Designing a nanobody against RNA polymerase subunit Rpo6

The surface this nanobody covers is a patchwork of helix, strand and loop that includes the target's N-terminal stretch. The target is DNA-directed RNA polymerase subunit Rpo6, from Thermoprotei.

Target sequence: MSISLPKSPEEIIPPKKLTRFERARIIGARALQLSMGAPPFIDVSNLPKDPIIIAEKELEMGVLPLTIVRWLRGEVKQLIPVKWLIEEEKKEYYLIKQ

Starting nanobody: QVQLQESGGGLVQAGGSLRLSCAASGRTSSIYLMGWFRQAPGKEREFVAAVEWSSGDTYNADSVKGRFTISRDNAKNTVSLQMNSLKPEDTAVYYCAASQNDLFWAGGGPYWGQGTQVTVSS

This is the structural model for those sequences.
Amino acid sequence: MSISLPKSPEEIIPPKKLTRFERARIIGARALQLSMGAPPFIDVSNLPKDPIIIAEKELEMGVLPLTIVRWLRGEVKQLIPVKWLIEEEKKEYYLIKQ
Amino acid sequence: QVQLQESGGGLVQAGGSLRLSCAASGRTSSIYLMGWFRQAPGKEREFVAAVEWSSGDTYNADSVKGRFTISRDNAKNTVSLQMNSLKPEDTAVYYCAASQNDLFWAGGGPYWGQGTQVTVSS
């Protein structure tokens, strides 16, 4: 079993973005925390009081203090800060939009 | 759902050692990961170390590899972080975290603790 903690986004084993399932799970988990009274990490004064909408915005802004465990074929595990994946998504979006 | 109790923070001279402890209570039967994050002044929280409960596998941030050792006590649902050869750069608030899945939130899943201060003086 191979376990790694990448030192930088360059060491992330692709994909360098959240998968669709990872994203849904993160939003659901955070929305539950918010509905149970957890304080938001962002200013919500101009947002609907909907935990799912708030969680989506928190994730997009890269402010969630969260690390995920990724399982890769061949018994590789990686612990990746979610902030790094969000930042990499923004880089790809910006490059494609050009 | 899971309550975390941190202990062991304090002031220590550079080169010294300190042991942090964190006990989990409540619905502990489904713990998947348990470990530590830290946040230095003006920086984002960063991963320090964790143990996977079922396998005993440990994860260590590169910055602390060889100096910090995470260990678990299965009978007490606790983890300890032995911090040796401490440097001023290790000064931070250390947060215990536990997770029931592969999403490892600082502050123990749905709870965000106050953390414990570790200060390393030169």

Residues are numbered sequentially along each chain, rather than by an antibody scheme. However plausible they look, the structures and binding effects here are all computed, not measured. Each variant makes one replacement in the current lead, the best nanobody so far.

Problem. Is the W105->Y variant better, worse or the same as the starting design?

Solution. Far worse, by prediction. In CDR3, W105 rests against target R30, Q33, L64 and L66, while the tyrosine variant cannot be placed reliably. Its smaller ring probably covers too little of this patch.

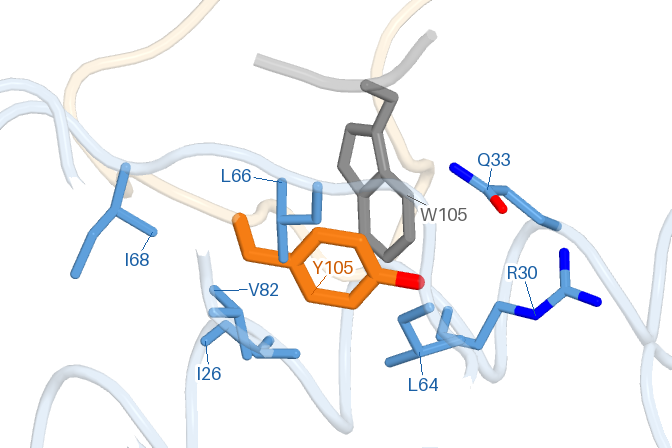
W105->Y overlaid on the earlier pose near target R30, Q33, L64 and L66, with the old side chain gray, the new one orange and target residues blue. These views use one predicted model apiece and draw its polar contacts as dashes; the text follows the consensus of the predictions, so the two can differ.

Problem. Would D102->N hurt the binder's grip?

Solution. Yes, weaker binding is predicted. D102, also in CDR3, forms a salt bridge with target R25 and meets target V69 through packing and a backbone hydrogen bond. The variant's fit is uncertain, but asparagine is similar in size, which points to the lost charge.

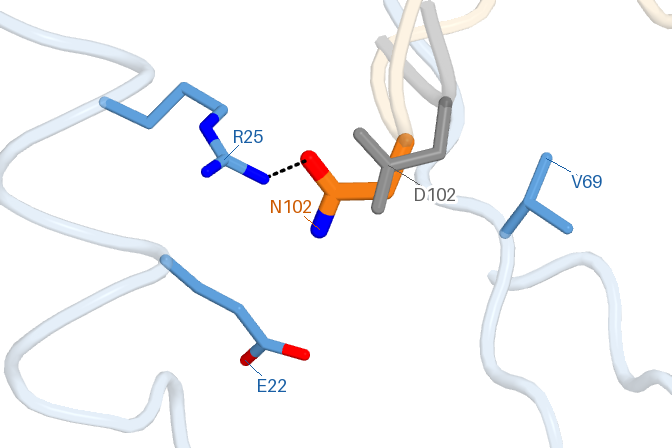
D102->N beside target E22, R25 and V69.

Problem. Would W105->I make a stronger or a weaker candidate?

Solution. Much weaker, the prediction suggests. No dependable arrangement emerges. Isoleucine is hydrophobic, but presumably too short to span the surface that tryptophan's flat rings cover.

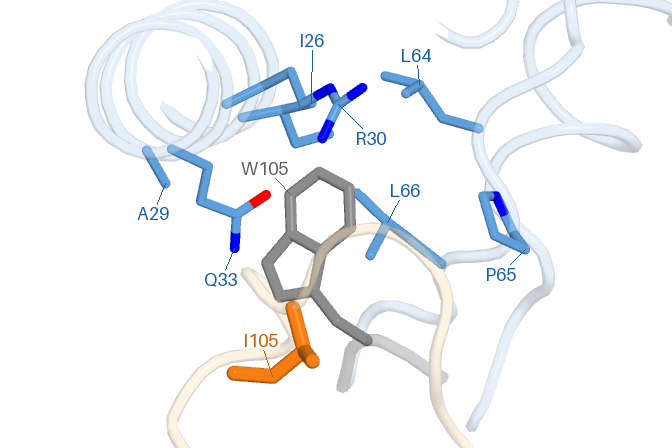
W105->I among target R30, Q33, L64 and L66.

Problem. Consider F104->N. Is it worth making?

Solution. Probably not; binding is predicted to fall sharply. F104 in CDR3 lies against target T67, and their backbones share a hydrogen bond. The new contacts are unresolved. Asparagine could make the same backbone bond, so the loss more likely comes from trading an aromatic ring for a small polar group.

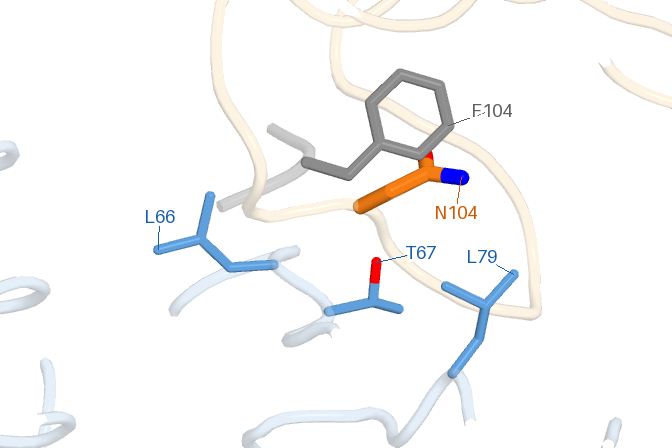
F104->N with target L66, T67 and L79.

Problem. What does D102->V do to the strength of the complex?

Solution. It greatly weakens the modelled complex. Where valine would sit is unclear, but it has no charge to offer target R25, and its branching close to the backbone may also disturb the pairing with target V69.

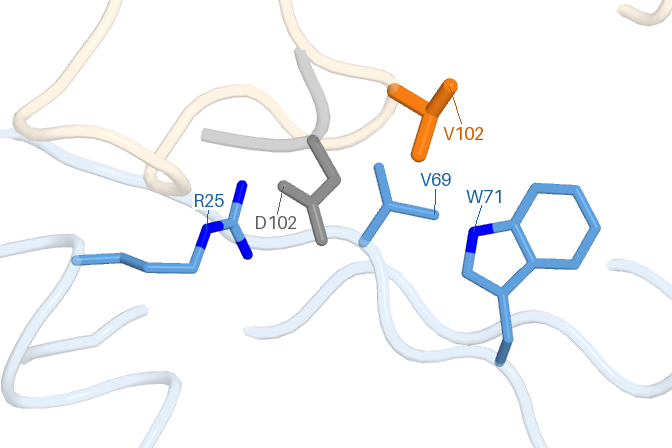
D102->V overlaid on the earlier pose, with target R25, V69 and W71.

Problem. Is D102->H better, worse or the same as the current lead?

Solution. Far worse, as computed. The variant finds no convincing fit. Histidine, too, lacks the negative charge that attracts target R25, and its bulkier ring may crowd the site.

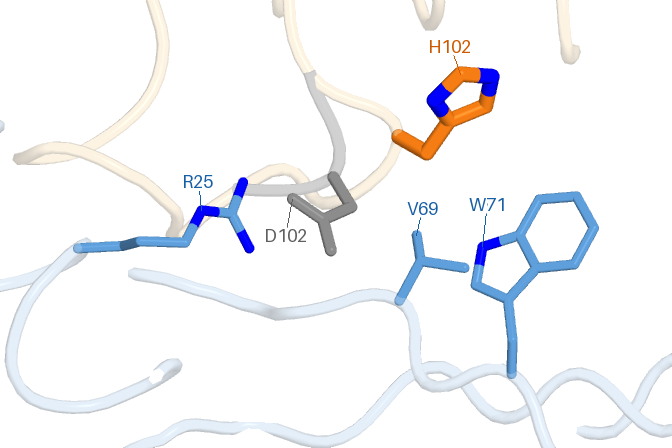
D102->H overlaid on the earlier pose, next to target R25, V69 and W71.

Problem. Would Y59->Q loosen the binder's hold?

Solution. Yes, a large loss is predicted. Y59 in CDR2 nestles against target I3 and L79, bridging hydrophobic residues far apart in sequence. The variant's placement is doubtful, and flexible, polar glutamine is probably a poor substitute for a broad ring there.

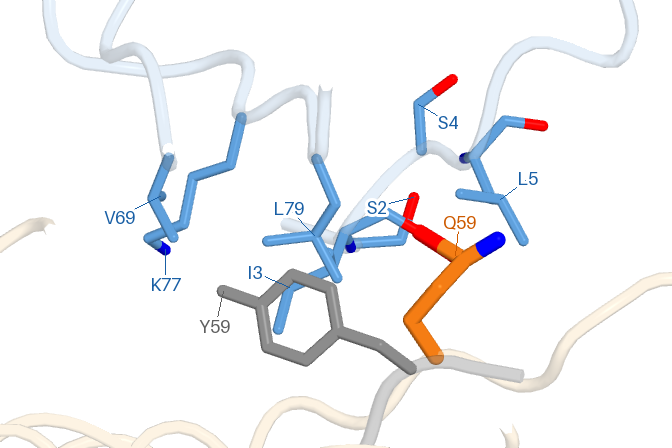
Y59->Q near target I3, L5, K77 and L79.

Problem. Is the L103->R variant a stronger or a weaker candidate?

Solution. It is expected to be far weaker. L103 in CDR3 leans on target R25 and I26. The arginine variant has no trustworthy structure, but a long, positive side chain beside target R25 would plausibly bring both repulsion and crowding.

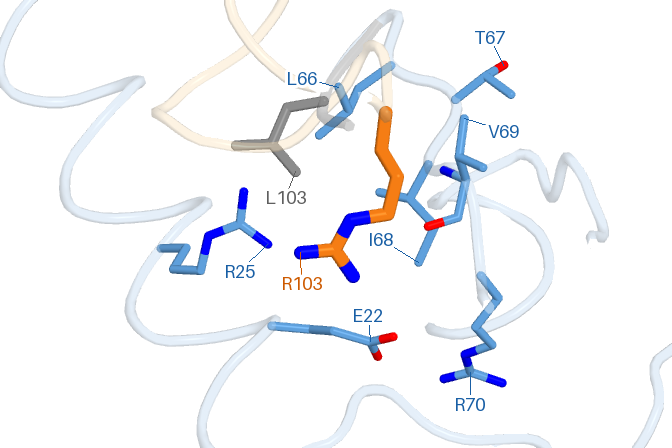
L103->R overlaid on the earlier pose, with target E22, R25 and I68.

Problem. Suppose we try A106->G. Is it worthwhile?

Solution. Probably, yes; a large gain in binding is predicted. A106 in CDR3 presses against target P65 and makes a backbone hydrogen bond with it. Glycine keeps the bond and gives up the packing, so these contacts do not explain the gain. Perhaps its greater backbone freedom lets the loop settle more comfortably. This variant becomes the current lead, and G106 is carried forward.

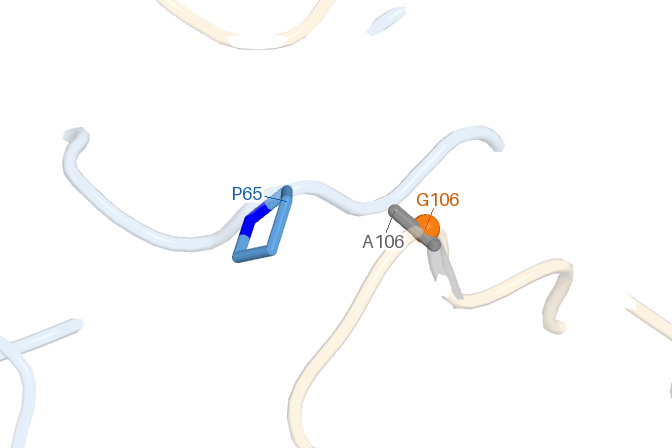
A106->G beside target P65.

Problem. How does L103->I affect the strength of the complex?

Solution. It weakens it greatly, by prediction. In the current lead, L103 touches target R25 and I68. Isoleucine keeps both and adds target I26, so lost contacts cannot account for the result. Branching next to the backbone may strain the loop; touching more residues need not mean fitting better.

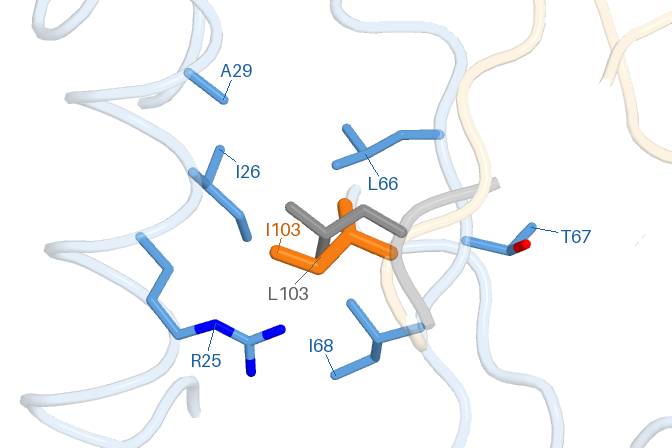
L103->I among target R25, I26 and I68.

Problem. Does N101->K come out better, worse or the same?

Solution. Far worse, as modelled. N101 in CDR3 only grazes target R25, and the lysine variant cannot be positioned with confidence. Since there is little contact to lose, the likelier trouble is a new positive charge near that arginine.

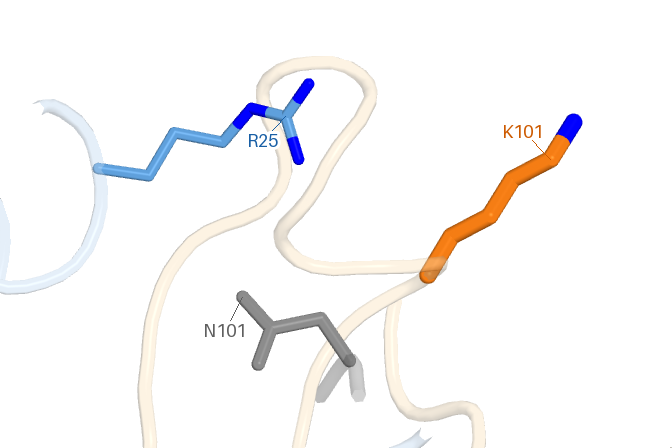
N101->K beside target R25.

Problem. Would L33->Y harm the grip on the target?

Solution. Yes, predicted binding drops steeply. L33 in CDR1 just brushes target V69. A larger residue might seem able to close the gap, yet the variant yields no reliable complex. Tyrosine may be too bulky here, or may displace the binder's neighbouring loops.

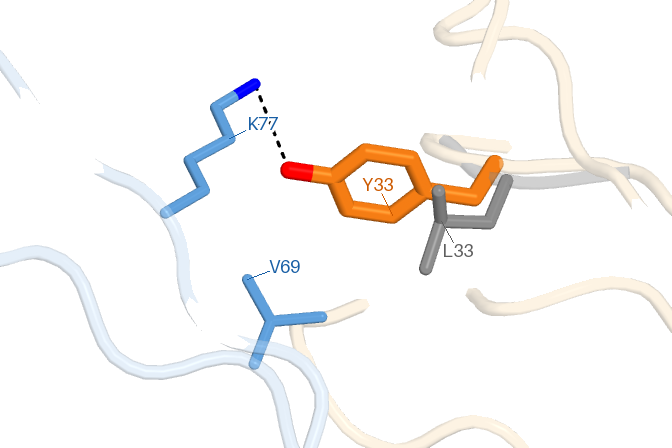
L33->Y near target V69 and K77.

Problem. Would F104->T give a stronger or a weaker binder?

Solution. A much weaker one is predicted. In the current lead, F104's only clear link to the target is its backbone hydrogen bond with T67. The variant's geometry is uncertain, and that bond alone does not explain why the side chain matters. The ring may help hold CDR3 in shape, which small, polar threonine would do poorly.

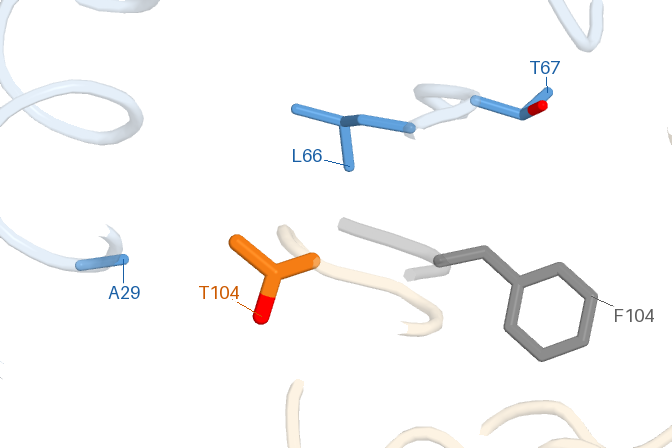
F104->T overlaid on the earlier pose, with target A29, L66 and T67.

Problem. What about F104->M? Is that worth making?

Solution. Probably not; a steep fall in binding is expected. We cannot tell whether the bond to target T67 survives. Methionine is sizeable and hydrophobic, yet it loses heavily, as asparagine and threonine do, which suggests that the position needs phenylalanine's rigid, flat shape.

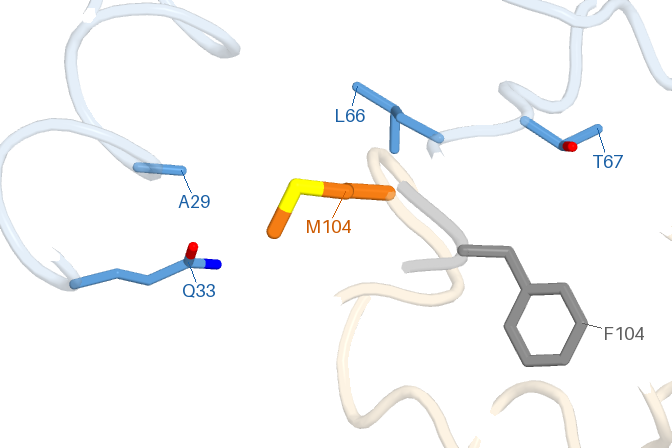
F104->M overlaid on the earlier pose, near target A29, Q33, L66 and T67.

Problem. With G106 now in place, what does W105->I do to the complex?

Solution. It again weakens predicted binding severely. W105 still covers target R30, Q33, L64 and L66 in the current lead, and the variant again lacks a credible fit. The neighbouring glycine apparently does nothing to relieve the need for a large ring system.

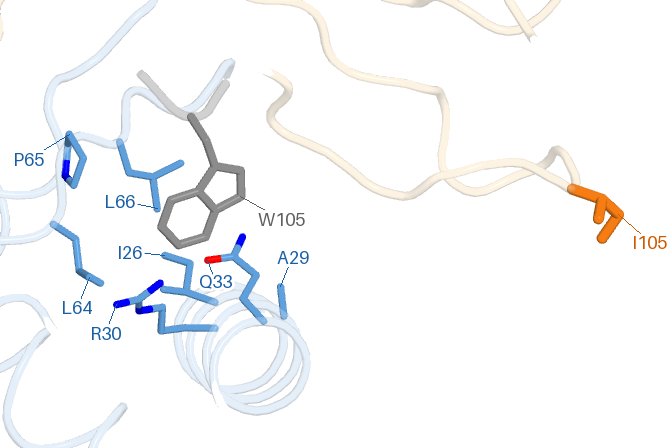
W105->I overlaid on the earlier pose, among target R30, Q33, L64 and L66.

Problem. Is G109->L better, worse or the same as the current lead?

Solution. Better, by prediction. G109 in CDR3 scarcely reaches target Q33, whereas leucine settles against it. Elsewhere, binder L103 loses its contact with target I68, but the added packing seems to outweigh that cost. This variant becomes the current lead.

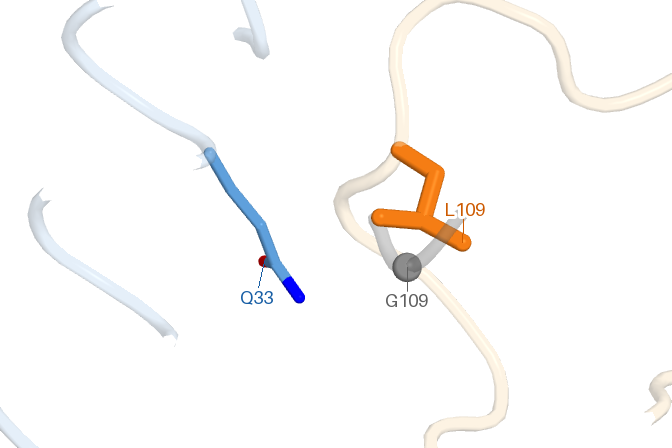
G109->L beside target Q33.

The best design overall carries A106->G and G109->L. It is predicted to bind far better than the starting nanobody, with moderate confidence in the modelled interface.

Final nanobody: QVQLQESGGGLVQAGGSLRLSCAASGRTSSIYLMGWFRQAPGKEREFVAAVEWSSGDTYNADSVKGRFTISRDNAKNTVSLQMNSLKPEDTAVYYCAASQNDLFWGGGLPYWGQGTQVTVSS

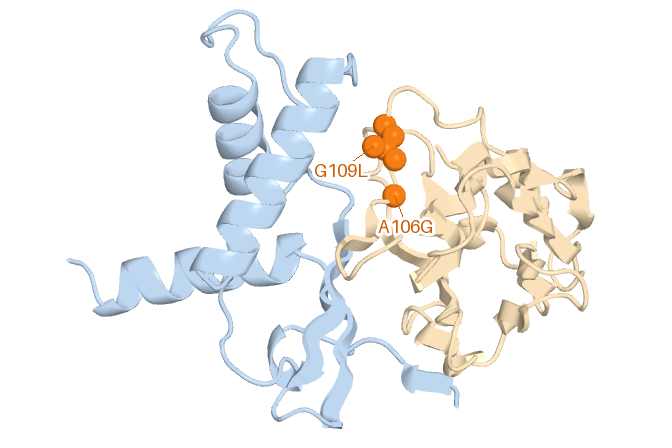
The whole final complex, with the target pale blue, the binder pale orange and the replacements A106->G and G109->L as orange spheres.

What, then, does this target want from a binder? The predictions favor a CDR3 whose backbone runs along the target's, with binder positions 102, 104 and 106 hydrogen bonding to target V69, T67 and P65. Along that stretch they favor aspartate at 102 to pair with target R25, leucine at 103, phenylalanine at 104, tryptophan at 105 to cover target R30, Q33, L64 and L66, and glycine at 106. Leucine at 109 adds packing against target Q33.

Outside CDR3, they favor tyrosine at binder position 59, against target I3 and L79. The final model also has binder T58 and N60 pairing with the backbone of the target's N-terminal stretch, and salt bridges from binder E52 and D57 to target K77 and from binder E44 to target K83, though no variant tests these.

The predictions argue against removing the negative charge at binder position 102, putting a positive one at 101 or 103 near target R25, or replacing the aromatic residues at 59, 104 and 105 with smaller ones. They also disfavor tyrosine at 33 and even so mild a change as isoleucine at 103.